Biochemist: This site mixes exposed hydrocarbon with charged side chains, so a binder must cover greasy surface without stranding a charge away from water. The target is a DUF3168 domain-containing protein from Aurantimonadaceae: MIVTEIEARLVERCHARFAIIGDAIGLAAVRDRPKASPAAYVVPIREVSGDNSRMTGVQQRTEIDVGVVIIVDNLSDALGAAAGQDLEVLKTAVRAALIGWQPASADDVITHVSGELTNAKGGTVWWEEQFAAAYYQEDS

The starting binder is a nanobody, numbered sequentially along its chain: QLQLVESGGGLVQAGGSMRLSCAASGSISFMVMGWHRQAPGKQRELVAAIYVDRTYYDDSVKGRFTISRDNTKNTVYLQMNSLKVEDTAVYYCARLVFPFGEDDYWGQGTQVTVSS

Structural biologist: Every structure and outcome here is computed, not measured.

Biochemist: Does alanine in place of the binder's Tyr51, in CDR2, help or hurt?

Structural biologist: It hurts predicted binding badly. Tyrosine covers target Met1, Val3, Ile25 and Pro44; with alanine, no reliable complex emerges. A methyl group is probably too small for that hydrophobic patch.

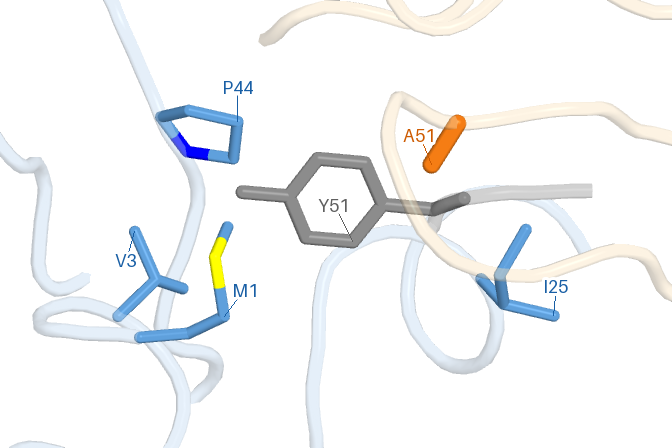
Alanine (orange) in place of Tyr51 (gray), with target Met1, Val3, Ile25 and Pro44 (blue). Each close-up shows one of several predicted models, with close polar atoms joined by dashes; the text goes by what most predictions agree on, which may be fewer bonds.

Biochemist: Does tyrosine in place of Val32, in CDR1, undermine the running best?

Structural biologist: Yes, severely, in the prediction. Valine rests against target Pro44, whereas the tyrosine variant cannot be placed with confidence. The ring may not fit.

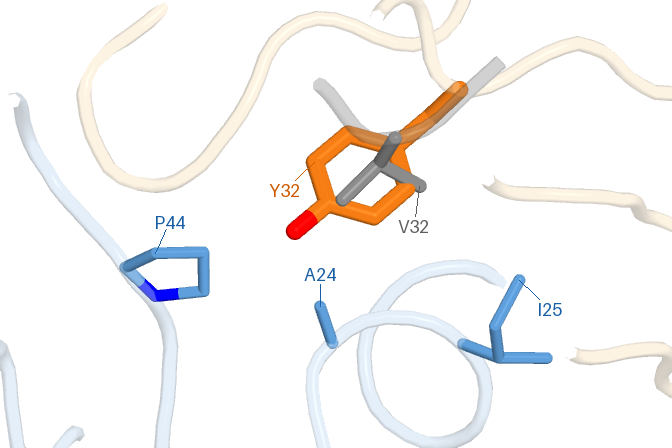
Tyrosine in place of Val32, with target Ala24, Ile25 and Pro44.

Biochemist: Is tyrosine in place of Met31, next door, a gain, a loss or neutral?

Structural biologist: A large predicted gain, making a new running best. Methionine has no steady partner, but tyrosine lies against target Arg46 and Glu47 and hydrogen-bonds to the latter's backbone. Binder Phe30 also picks up target Val3, Pro44 and Arg46, suggesting a better-seated loop despite some lost contacts elsewhere.

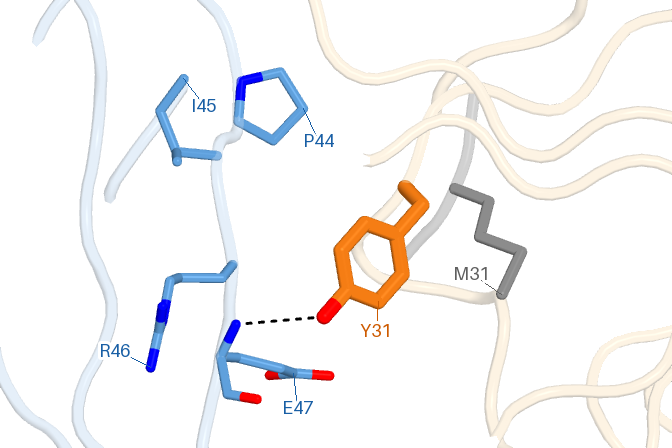
Tyrosine in place of Met31, with target Arg46 and Glu47.

Biochemist: Does methionine in place of Val97, in CDR3, help or hurt?

Structural biologist: Neither, by prediction, so valine stays. Valine packs against target Ile45, which methionine only grazes. Contacts shifting elsewhere may compensate.

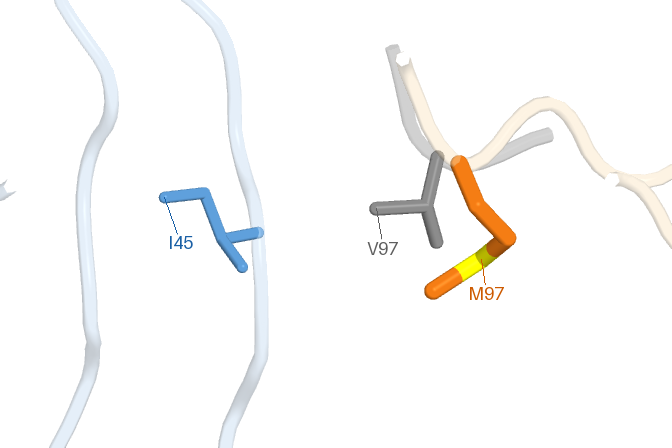
Methionine in place of Val97, with target Ile45.

Biochemist: Does histidine in place of Phe30 undermine what CDR1 already does?

Structural biologist: Yes, predicted binding falls sharply. Phenylalanine nestles among target Val3, Pro44, Arg46, Glu47 and Ile64. Histidine keeps only Glu47, and its hydrogen bond there apparently cannot repay the lost nonpolar packing.

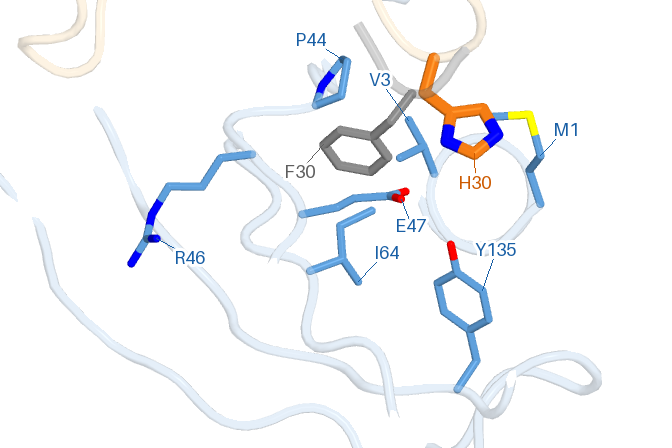
Histidine in place of Phe30, with target Val3, Pro44, Glu47 and Ile64.

Biochemist: How would you label a trial combining arginine in place of Phe30 with, in CDR3, valine in place of Phe98 and asparagine in place of Pro99?

Structural biologist: A large predicted loss. Arginine forms a salt bridge with target Glu47 and a hydrogen bond with Tyr135, but leaves the hydrophobic cluster. Valine retains target Leu27 and Ala28; asparagine loses target Thr118 and hydrogen-bonds to Glu128. Losing Phe30 plausibly matters, given the histidine result, but this trial cannot apportion blame.

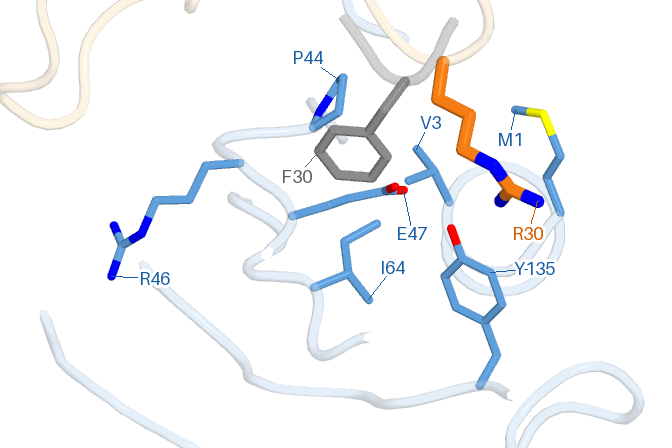
Arginine in place of Phe30, with target Pro44, Glu47 and Tyr135.

Biochemist: Does glycine in place of Val52, in CDR2, help or hurt?

Structural biologist: It helps predicted binding and is carried forward. Valine touches target Met1, while glycine has no consistent partner, so the contacts don't explain the gain. Perhaps glycine lets the turn relax.

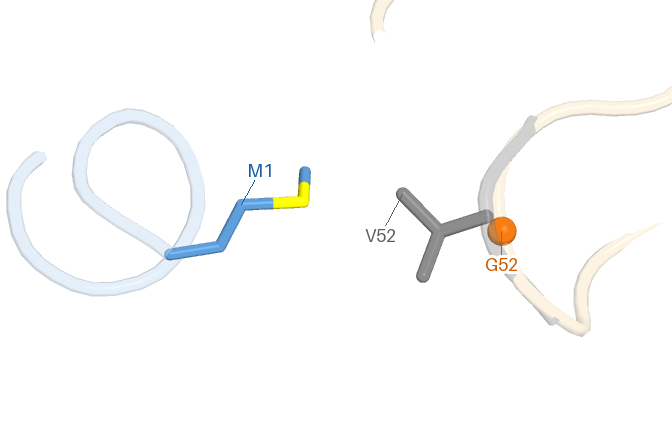
Glycine in place of Val52, with target Met1.

Biochemist: Does serine in place of Tyr56, also in CDR2, undermine the running best?

Structural biologist: Yes, modelled binding weakens. Tyrosine spans target Ile25, Ala28 and Ala29, while serine reaches only Ile25. That nonpolar helix face seems to reward a broad side chain.

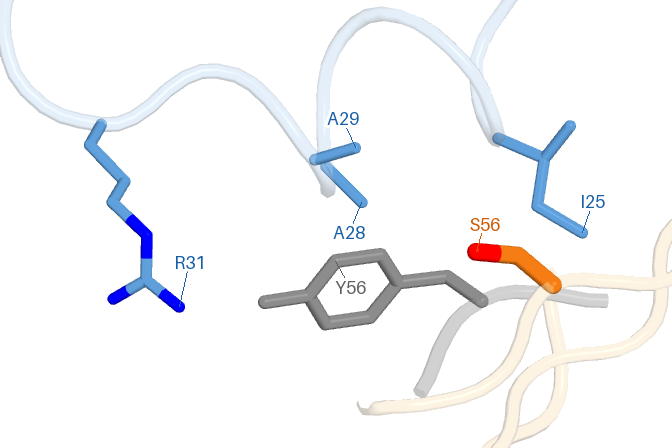
Serine in place of Tyr56, with target Ile25, Ala28 and Ala29.

Biochemist: Gain, loss or neutral for phenylalanine in place of Tyr56, serine in place of Pro99 and isoleucine in place of Phe100 together?

Structural biologist: A predicted gain, and all three join the running best. Phenylalanine keeps target Ile25 and Ala29. In CDR3, serine gives up proline's contact with target Val69 and only skims the surface, while isoleucine adds target Glu116 and Thr118 to the existing Glu128 contact. Broader strand coverage may help, but no mutation earns the credit alone.

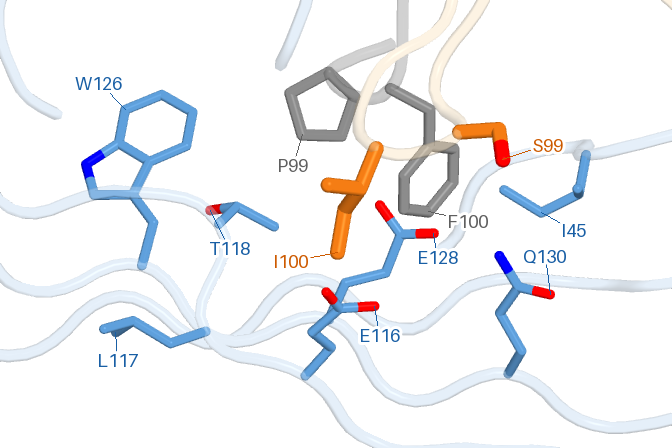
Isoleucine in place of Phe100 and serine in place of Pro99, with target Glu116, Thr118 and Glu128.

Biochemist: Do isoleucine in place of Val32, arginine in place of Phe98 and glutamine in place of Ser99 jointly help or hurt?

Structural biologist: They hurt greatly in the prediction, leaving no trustworthy binding arrangement. Beforehand, Val32 meets target Ala24, Ser99 makes only glancing contacts, and Phe98 covers target Ala24, Leu27, Val43 and Pro44. Burying arginine's charge there could be costly, though its effect isn't isolated.

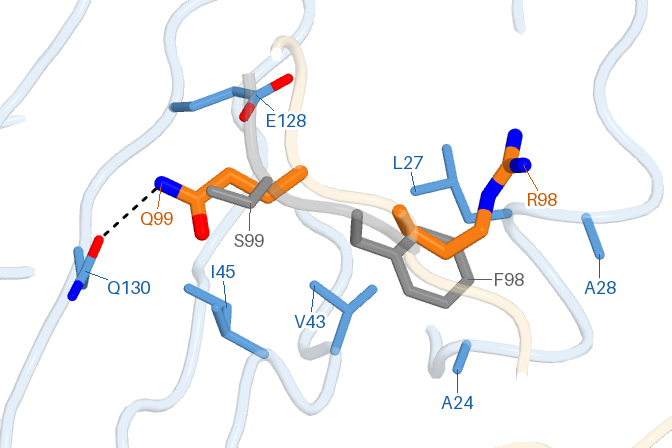
Arginine in place of Phe98 and glutamine in place of Ser99, with target Leu27, Val43 and Glu128.

Biochemist: Does leucine in place of Glu102, in CDR3, undermine the running best?

Structural biologist: Yes, expected binding drops. Glutamate has no stable target contact, and leucine merely brushes target Ile45 and Arg46. Packing shifts elsewhere, but the contacts offer no clear cause.

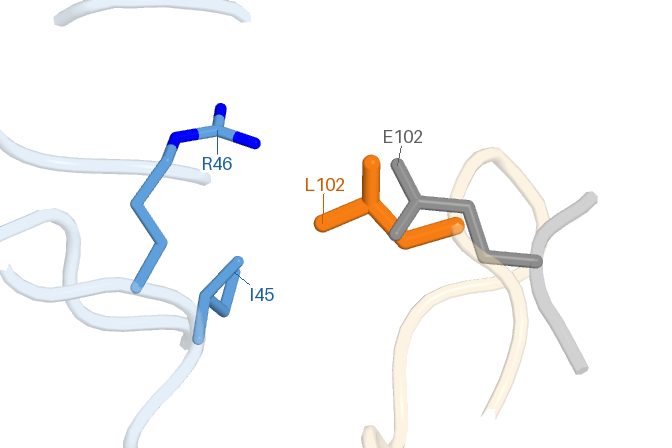
Leucine in place of Glu102, with target Ile45 and Arg46.

Biochemist: What label does phenylalanine in place of Tyr51 get?

Structural biologist: Neutral for predicted binding, so tyrosine stays. Both rings cover target Met1, Ala24, Ile25 and Pro44, with phenylalanine trading Asp23 for Val3. Alongside the alanine trial, this suggests the ring matters more than the hydroxyl.

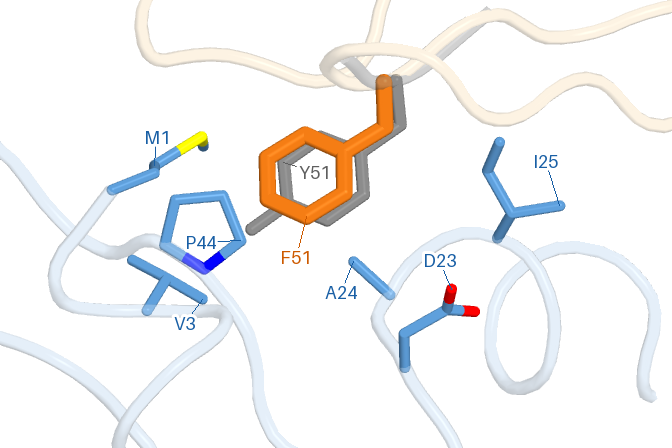
Phenylalanine in place of Tyr51, with target Met1, Ile25 and Pro44.

Biochemist: Does proline in place of Phe98 help or hurt?

Structural biologist: It hurts modelled binding. Of the ring's target partners, proline keeps Val43 and loses Ala24, Leu27 and Pro44, probably for lack of reach.

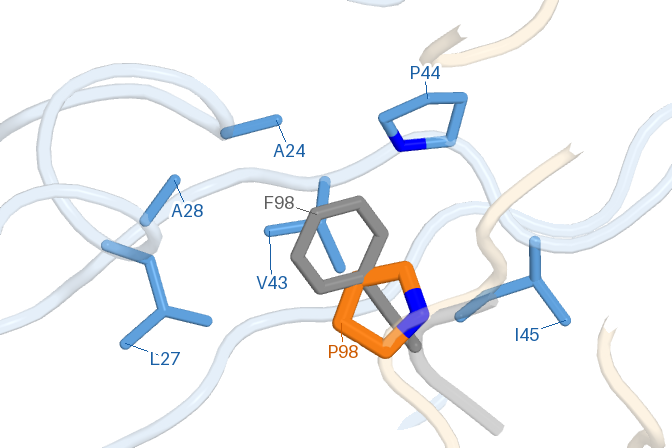
Proline in place of Phe98, with target Ala24, Leu27, Val43 and Pro44.

Biochemist: Does aspartate in place of Phe98 undermine the interface?

Structural biologist: Yes, the predicted loss is large. The ring's packing gives way to faint contacts with target Leu27, Val69 and Glu128. A short carboxylate, costly to strip of water, seems ill suited to this greasy patch.

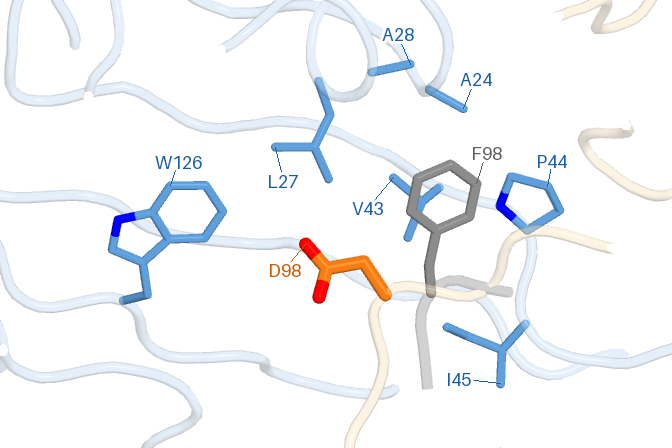
Aspartate in place of Phe98, with target Leu27, Val43 and Pro44.

Biochemist: And leucine in place of Phe98: gain, loss or neutral?

Structural biologist: A computed loss. Leucine holds the target helix at Ala24, Leu27 and Ala28 but lets go of Val43 and Pro44 on the strand. Hydrophobicity alone appears insufficient; phenylalanine bridges both surfaces.

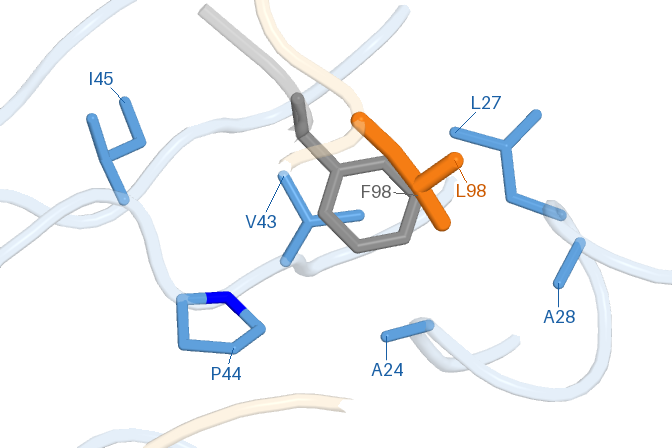
Leucine in place of Phe98, with target Ala24, Leu27, Ala28 and Val43.

Biochemist: Does leucine in place of Thr55, in CDR2, help or hurt?

Structural biologist: Neither, as modelled, so threonine stays. Both only graze target Ile25, so extra hydrocarbon presumably finds little to cover.

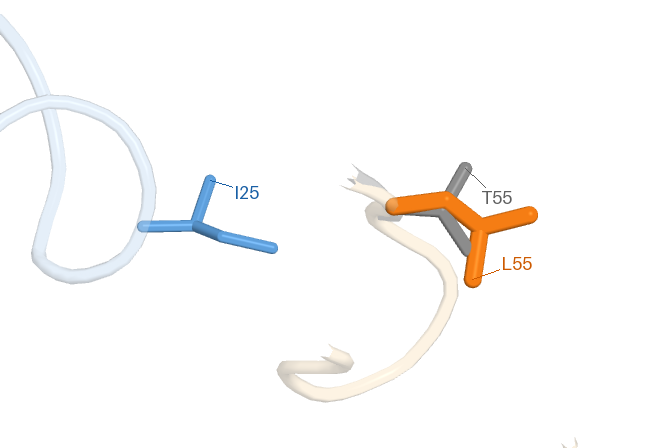
Leucine in place of Thr55, with target Ile25.

Biochemist: Which design ranks best overall?

Structural biologist: The one carrying Tyr31, Gly52, Phe56, Ser99 and Ile100, with a confidently modelled interface and predicted binding far better than the start's: QLQLVESGGGLVQAGGSMRLSCAASGSISFYVMGWHRQAPGKQRELVAAIYGDRTFYDDSVKGRFTISRDNTKNTVYLQMNSLKVEDTAVYYCARLVFSIGEDDYWGQGTQVTVSS

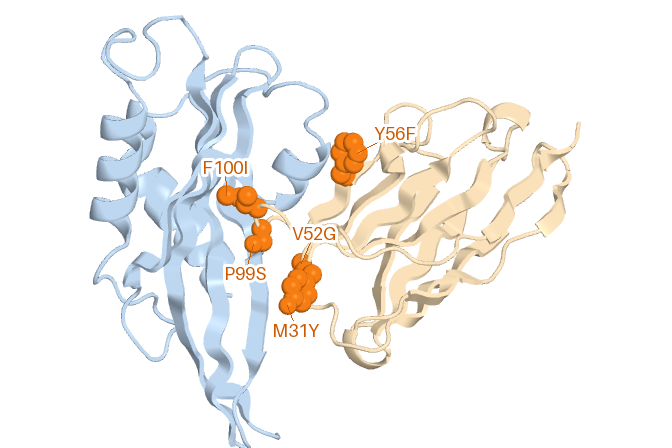
The final complex, target pale blue and binder pale orange, with side chains that differ from the start as orange spheres.

Biochemist: So what does this target want from a binder?

Structural biologist: The predictions favor aromatic rings over its hydrophobic patches: binder Phe30 against target Val3, Pro44 and Ile64; tyrosine or phenylalanine at 51 over target Met1, Ile25 and Pro44; a ring at 56 along the helix; and Phe98 between helix and strand. Binder Tyr31 adds packing and a backbone hydrogen bond. Glycine is favored at 52, and Ser99 and Ile100 as a package with Phe56. Modelled salt bridges, untested by mutation, join binder Arg54 to target Glu7 and Asp23, and binder Asp58 to target Arg31.

The predictions disfavor tyrosine at 32, leucine at 102, and swapping the rings at 30, 51, 56 or 98 for smaller or charged side chains, even when a new hydrogen bond or salt bridge comes in exchange.